A binder for this site on riboflavin kinase from Candidatus Curtissbacteria had to cover a largely nonpolar surface while accommodating the charges in and around it. Target residues such as V55, Y74, F76, L108, I112 and I116 offered hydrophobic packing, but R61, E72, D115 and K120 lay among them, and burying a charge without a partner is costly. The starting design, a 63-residue minibinder, met this surface with a helix, supported by strands and loops.

Target sequence: MKSSPIKIRAKVVEGAGRGRRLGIPTINLDPQAAGILEEGIWVCQALFPQAFWGVLHFGPRPVFNEEEKTLEVYLFDFDKNLQVPLHLDLEVFDYIREVADFESPKKLIERIEEDIRVAKQKIKSYQIR

Starting binder sequence: QEEVIEIEFDDDDDENKIRVTLSDLPPVSPHTKIKIEIDGEWYEMDPIELLFFLMARLFNDDQ

Nothing here was measured: the structures were predicted, and every effect on binding reflects how a computational model rated the interface. Each mutant was made from, and compared with, the best design so far, called the baseline. Substitutions are always in the binder.

## Mutant 1

The first substitution was P to K at position 27, a loop site where the proline rested on target E103. The mutant scored about level with the baseline and was not kept. The lysine lay against target D101 instead, but formed no salt bridge, which may be why a positive charge beside acidic residues gained nothing.

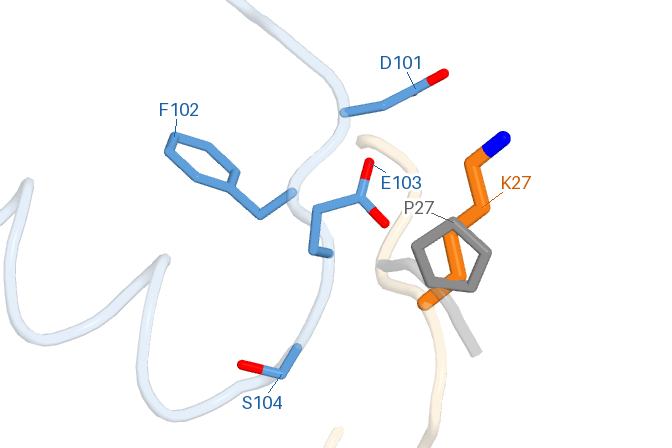
P to K at position 27 near target D101, F102, E103 and S104, with the old side chain gray, the new one orange and target residues blue. Each close-up shows one of several predicted models, with close polar atoms joined by dashes; the description keeps to bonds found in a majority of the models.

## Mutant 2

Next came P to G at position 26, where the loop proline had no steady target contact. The calculation favored this mutant, which became the baseline. The glycine only grazed target E103, S104 and P105, while binder I48 gained target I41 and binder L50 exchanged target L108 for I109. Freeing the backbone from the proline ring may have let the binder settle differently.

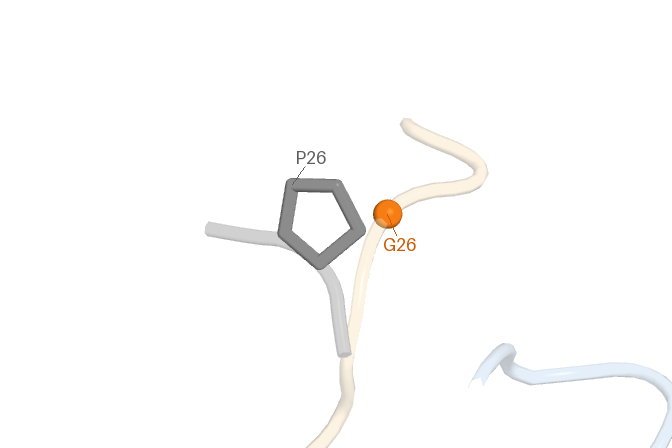
P to G at position 26, with no target residue near enough to be drawn.

## Mutant 3

This mutant combined F to L at position 9, V to L at position 28 and I to D at position 48. F9 had packed on target E113 and I116, and helix residue I48 on target I41 and H57. In its loop, V28 had made a backbone hydrogen bond with target F102 and touched S104 and P105.

It scored far below the baseline. L9 lost steady contact, whereas L28 kept its partners and added target L108. D48 gave up target I41, hydrogen-bonded to H57 and formed a salt bridge with R61. Those polar gains may not have repaid the lost packing and the cost of stripping water from a carboxylate, though no substitution was isolated.

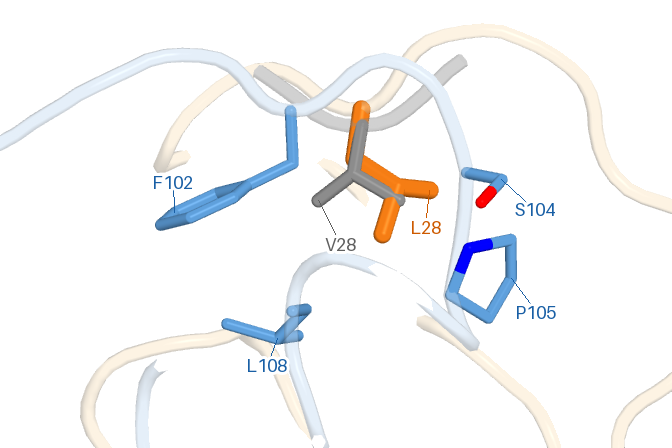
V to L at position 28, with target F102, S104, P105 and L108.

## Mutant 4

Three helix residues changed: E to D at position 49, L to R at position 51 and L to F at position 58. E49 had touched target R18, L51 had packed on target I41 and I112, and L58 had contacted target I116 and hydrogen-bonded through its backbone to K120.

Predicted binding was about the same, and the baseline stood. D49 touched target L22 and paired with R61, while F58 made only glancing contact. R51 kept the leucine's partners and formed a salt bridge with target D115, but came close to the like charge of R97. Gains and losses may have cancelled.

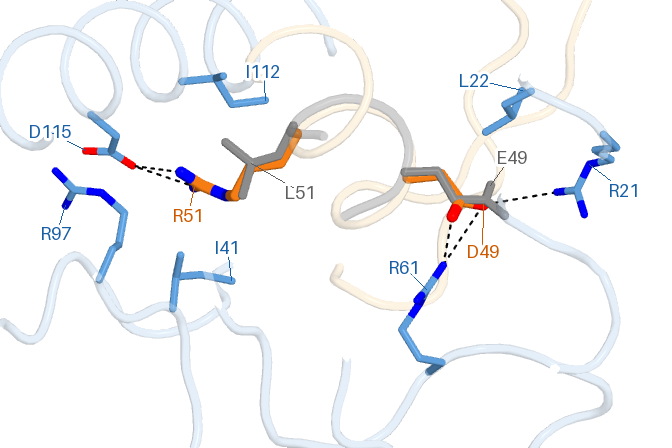
L to R at position 51 and E to D at position 49, with target R21, L22, I41, R61, R97, I112 and D115.

## Mutant 5

The substitutions were L to N at position 22, F to W at position 52 and L to V at position 54. Binder L22, on a strand, had packed on target P105, K106 and I109. On the helix, F52 had met target T26, V55 and Y74, and L54 had met target I112.

The mutant was predicted to bind worse. W52 added target I24, H57 and a hydrogen bond to E72, and V54 added target I116, but N22 had no steady contact. Losing the leucine's nonpolar packing was a plausible cause, although the richer contacts elsewhere were not necessarily beneficial.

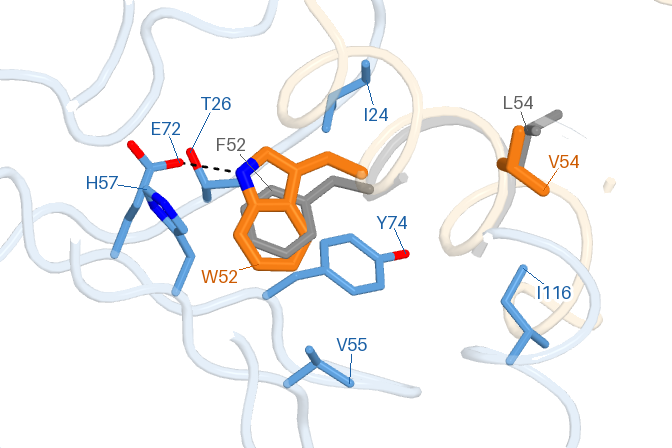
F to W at position 52 and L to V at position 54, with target I24, T26, V55, H57, E72, Y74 and I116.

## Mutant 6

This mutant carried D to N at position 10, L to S at position 25 and E to Q at position 49. Loop residues D10 and L25 had been peripheral, with only L25 brushing target E103 through P105, and E49 had touched target R18. The calculation showed no clear preference, so none was kept. The loop contacts were unchanged and Q49 lay against target L22, suggesting that these side chains contributed little.

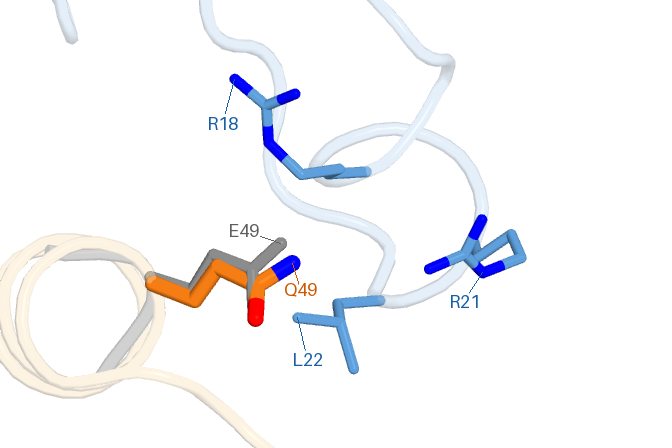
E to Q at position 49, with target R18, R21 and L22.

## Mutant 7

Here V to A at position 28 accompanied L to R at position 54 and F to L at position 59. V28 had held the target's F102 to P105 stretch, L54 had packed on target I112, and F59, just past the helix, on target F76 and K120.

The calculation strongly disfavored the combination. No reliable binding arrangement emerged, so new contacts could not be assigned. Shrinking two nonpolar side chains while placing a charge against a hydrophobic patch may have weakened several anchors at once.

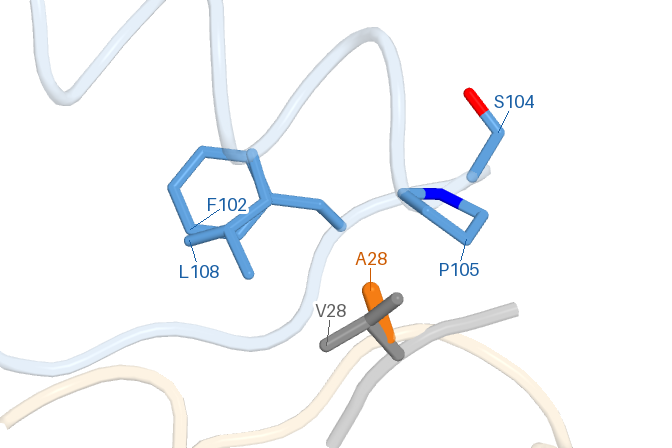
V to A at position 28, with target F102, S104, P105 and L108.

## Mutant 8

The changes were I to V at position 7, E to H at position 8 and H to K at position 31. On the first strand, I7 had packed on target I109 and E113, and E8 had grazed E113. Loop residue H31 had touched target P62.

This mutant scored above the baseline and replaced it, with all three substitutions carried forward. V7 and K31 kept the same partners, and H8 made a backbone hydrogen bond to target E113. Removing a negative charge near that glutamate may have eased the strand's approach, but the credit could not be divided.

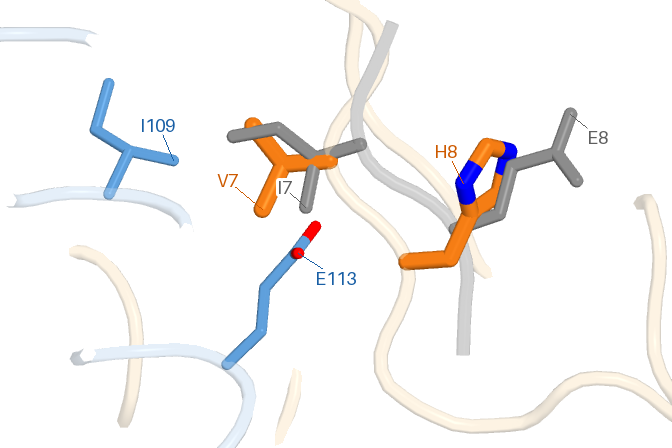
I to V at position 7 and E to H at position 8, with target I109 and E113.

## Mutant 9

I to V at position 5 was combined with M to F at position 55 and L to V at position 58. Strand residue I5 had touched target K106. On the helix, M55 had sat among target V55, Y74, F76, D115 and I116, and L58 against I116.

Predicted to bind better, the mutant became the baseline. Both valines kept their contacts, while F55 exchanged target Y74 for A119 and retained the rest. A rigid aromatic ring may have filled this mostly nonpolar pocket better than flexible methionine, although it was not tested alone.

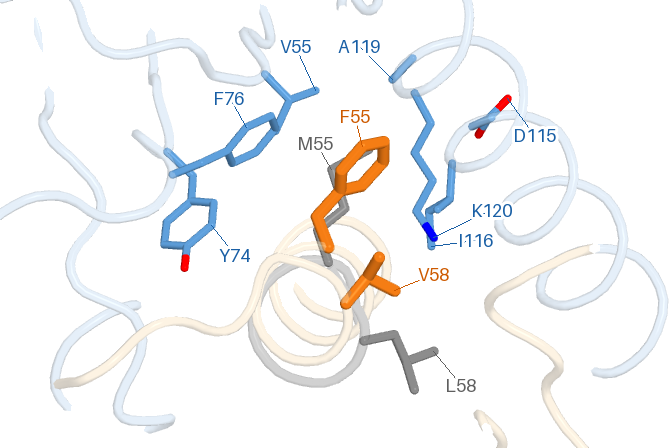
M to F at position 55 and L to V at position 58, with target V55, Y74, F76, D115, I116, A119 and K120.

## Mutant 10

This mutant had H to E at position 8, T to V at position 32 and L to Y at position 51. H8 had hydrogen-bonded to target E113, loop residue T32 had grazed target V63, and L51 had packed on target I41 and I112.

Its score fell far below the baseline. V32 still only grazed the target, E8 lost contact, and binder F9 and D11 lost their links to target K120 and R117. Y51 hydrogen-bonded to target D115 but left I41. Renewed repulsion near target E113 was a possible cause, as was a ring fitting poorly where flexible arginine had been tolerated.

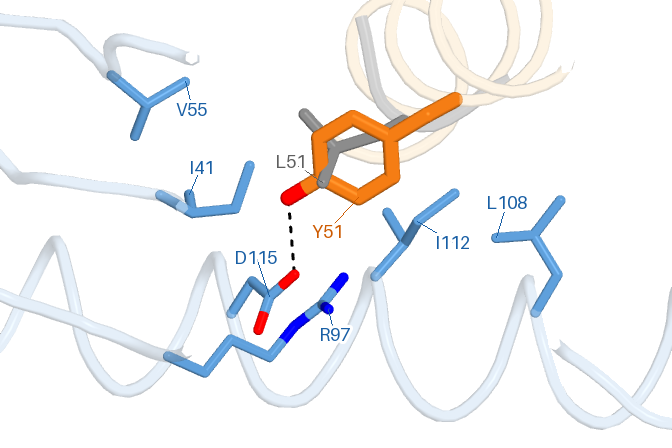
L to Y at position 51, with target I41, V55, R97, L108, I112 and D115.

## Mutant 11

D to N at position 10 and L to S at position 25 returned, now with P to A at position 30. D10 had grazed target K120 and L25 target E103 through P105, while loop residue P30 had packed on target P62 and V99.

The calculation disfavored this set. N10 and S25 remained peripheral, A30 lost target V99, and binder D11 lost its salt bridge with target R117. Since the first two substitutions had been tolerated on an earlier baseline, losing the proline's packing and rigidity was the likelier cause.

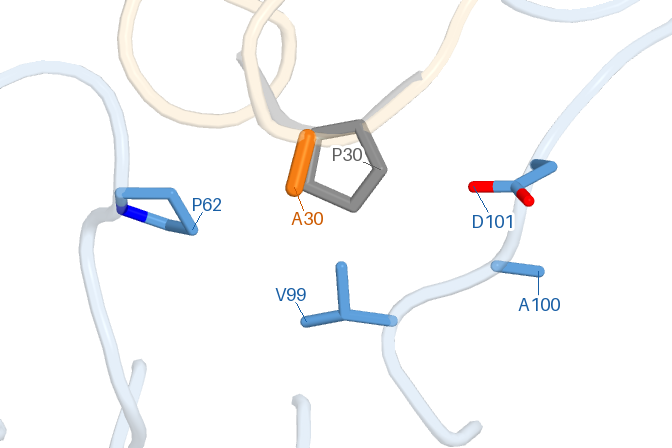
P to A at position 30, with target P62, V99, A100 and D101.

## Mutant 12

The substitutions were E to D at position 6, Y to F at position 43 and V to M at position 58. On the strands, E6 had brushed target E113 and Y43 had packed on target L22, while helix residue V58 had touched target I116.

The score was essentially unchanged, and the baseline was retained. D6 and F43 kept the same contacts, and M58 additionally reached target K120. The tyrosine hydroxyl appeared dispensable, and position 58 seemed to accept nonpolar side chains of various sizes.

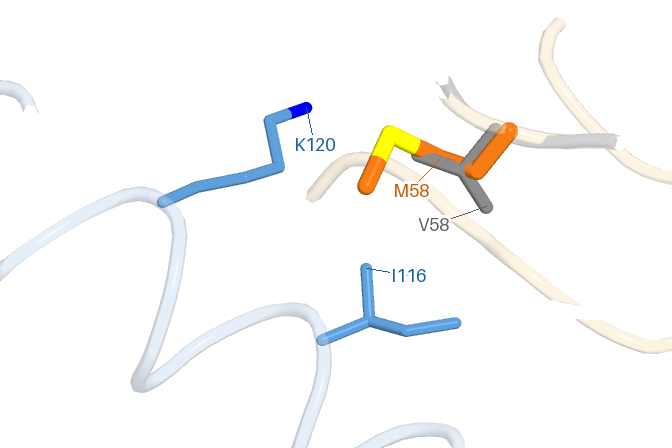
V to M at position 58, with target I116 and K120.

## Mutant 13

Three strand residues changed: V to L at position 7, L to F at position 22 and E to I at position 44. V7 had packed on target I109 and E113, binder L22 on target P105, K106 and I109, and E44 had only brushed target R21.

Binding was predicted to be worse. L7 and F22 kept the same partners, and I44 had no steady contact. The contacts offered little explanation, though two larger side chains may have crowded target I109.

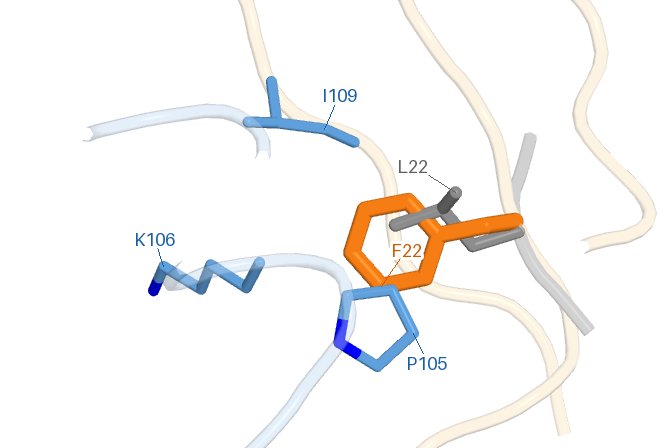
L to F at position 22, with target P105, K106 and I109.

## Mutant 14

This mutant joined E to S at position 6, D to E at position 11 and G to D at position 26. E6 had grazed target E113, loop residue D11 had formed a salt bridge with target R117, and G26 had skimmed target E103 through P105.

It was heavily disfavored by the calculation. S6 had no steady contact, E11 lost the salt bridge despite keeping the charge, and D26 still only skimmed the target. The broken ion pair may have mattered, as may replacing flexible glycine with an acid near target E103.

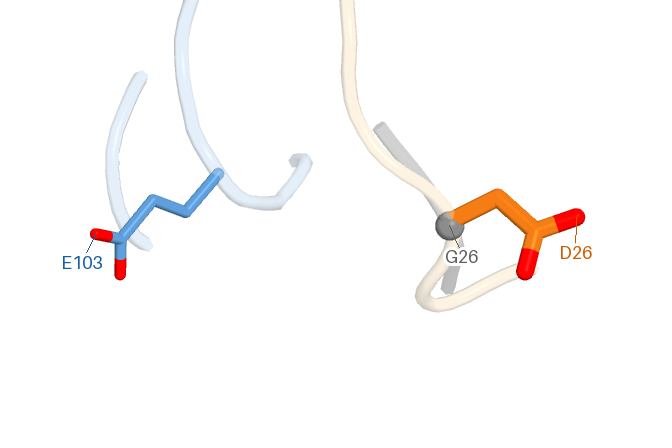
G to D at position 26, with target E103.

## Mutant 15

Next were D to E at position 10, V to S at position 20 and D to Y at position 46. D10 had brushed target K120, and strand residue V20 target I109. Just before the helix, D46 had paired with target R61 and touched V63.

The mutant scored below the baseline. S20 stayed marginal, and E10 gained a salt bridge with target K120, but binder D11 lost target R117. Y46 touched only target P62, so the new ion pair may not have compensated for those lost to the arginines.

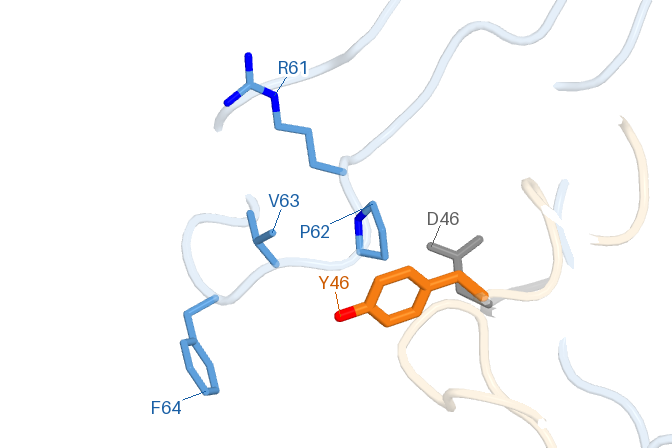
D to Y at position 46, with target R61, P62, V63 and F64.

## Mutant 16

L to F at position 22 was then tested alone, replacing the leucine that packed on target P105, K106 and I109. This single substitution was predicted to bind worse. F22 kept those partners, but binder D11 lost target R117 and binder I34 lost target L108. The bulkier ring probably shifted the surrounding interface, and could have accounted for mutant 13 as well.

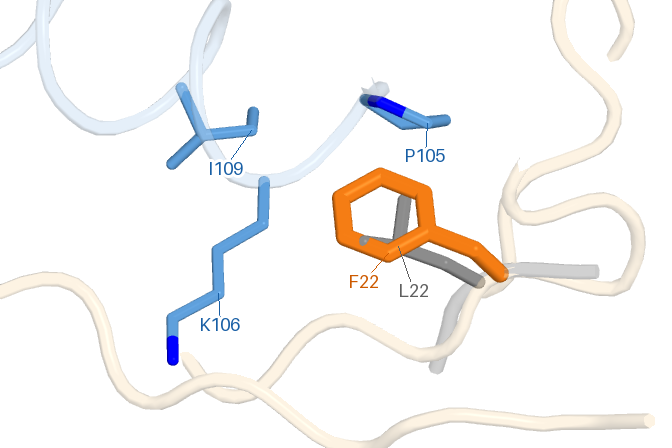
L to F at position 22 on its own, with target P105, K106 and I109.

## Mutant 17

The changes were F to H at position 9, Y to M at position 43 and L to I at position 50. F9 had made a backbone hydrogen bond to target K120, Y43 had packed on target L22, and helix residue L50 on target L108, I109 and I112.

The calculation disfavored the mutant. H9 kept the hydrogen bond, but M43 only grazed target L22 and I50 retained just I112. Thinner nonpolar packing at either position could have been responsible.

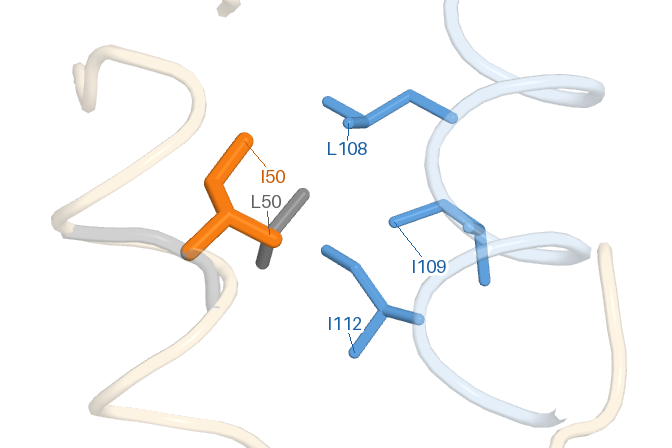
L to I at position 50, with target L108, I109 and I112.

## Mutant 18

E to Q at position 49 was tried by itself, where the glutamate now paired with target R21 and touched L22. The mutant scored on a par with the baseline and was not adopted. Q49 kept target L22 without the salt bridge, suggesting that this ion pair added little.

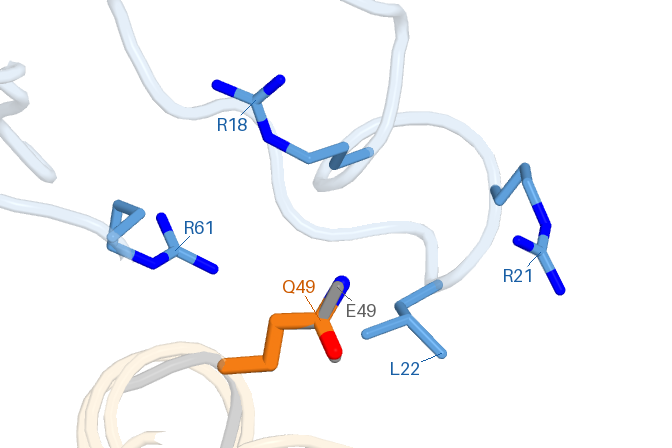
E to Q at position 49, with target R18, R21, L22 and R61.

## Mutant 19

This mutant carried D to G at position 13, P to K at position 27 and I to L at position 48. Loop residue D13 had no steady contact, P27 had skimmed target F102 through S104, and I48 had packed on target H57 and R61.

It scored below the baseline. G13 made no steady contact, K27 touched target E103, and L48 lost target R61, while binder F52 lost target H57 and binder D11 its salt bridge. With K27 previously neutral, the altered shape at position 48 or a looser loop at position 13 seemed the likelier cause.

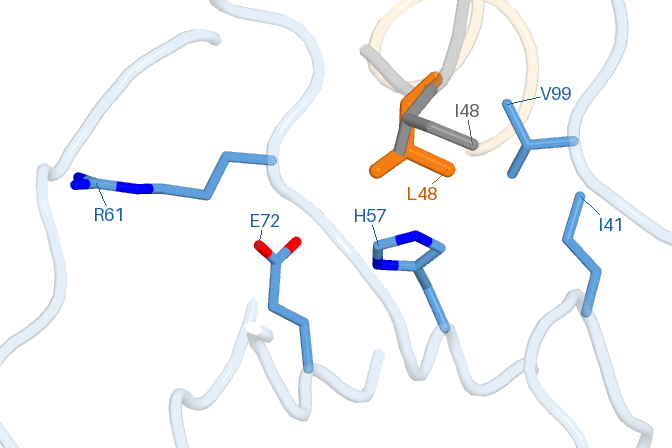
I to L at position 48, with target I41, H57, R61, E72 and V99.

## What the target wants

Mutant 9 was the best design overall, scoring far above the start with a confidently predicted interface. It carried V5, V7, H8, G26, K31, F55 and V58.

Final binder sequence: QEEVVEVHFDDDDDENKIRVTLSDLGPVSPKTKIKIEIDGEWYEMDPIELLFFLFARVFNDDQ

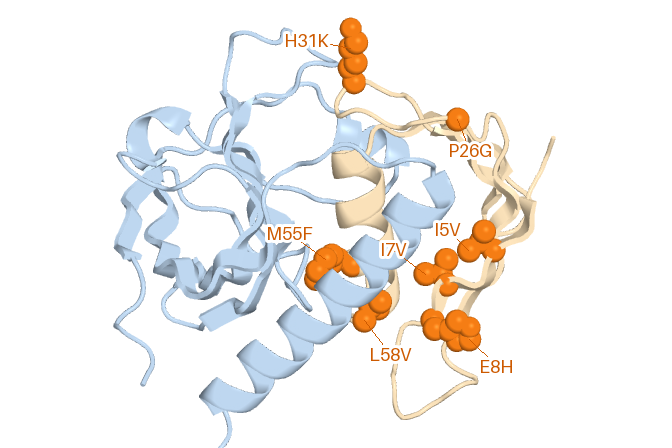
The final complex, with the target pale blue, the binder pale orange and side chains that differ from the start as orange spheres.

The predictions favored a nonpolar helix face. Binder I48 lay on target H57 and R61, while L50, L51 and L54 gathered around target I112. The aromatic binder residues F52, F55 and F59 covered the patch formed by target V55, Y74 and F76. Beside the helix, the favored design had a leucine at position 22, a valine at 28 with its backbone bonded to target F102, a proline at 30 and a glycine at 26.

At the rim, the calculations favored short acidic side chains at binder positions 11 and 46, facing target R117 and R61, and a nonacidic residue at position 8 near target E113. Position 49 tolerated several polar side chains, and position 58 several nonpolar ones.

The predictions argued against extra bulk at position 22 and against giving up nonpolar packing to gain a hydrogen bond or salt bridge. Only the gain from glycine at position 26 and the loss from phenylalanine at position 22 were isolated, so the other preferences remained inferences from contacts and combined substitutions.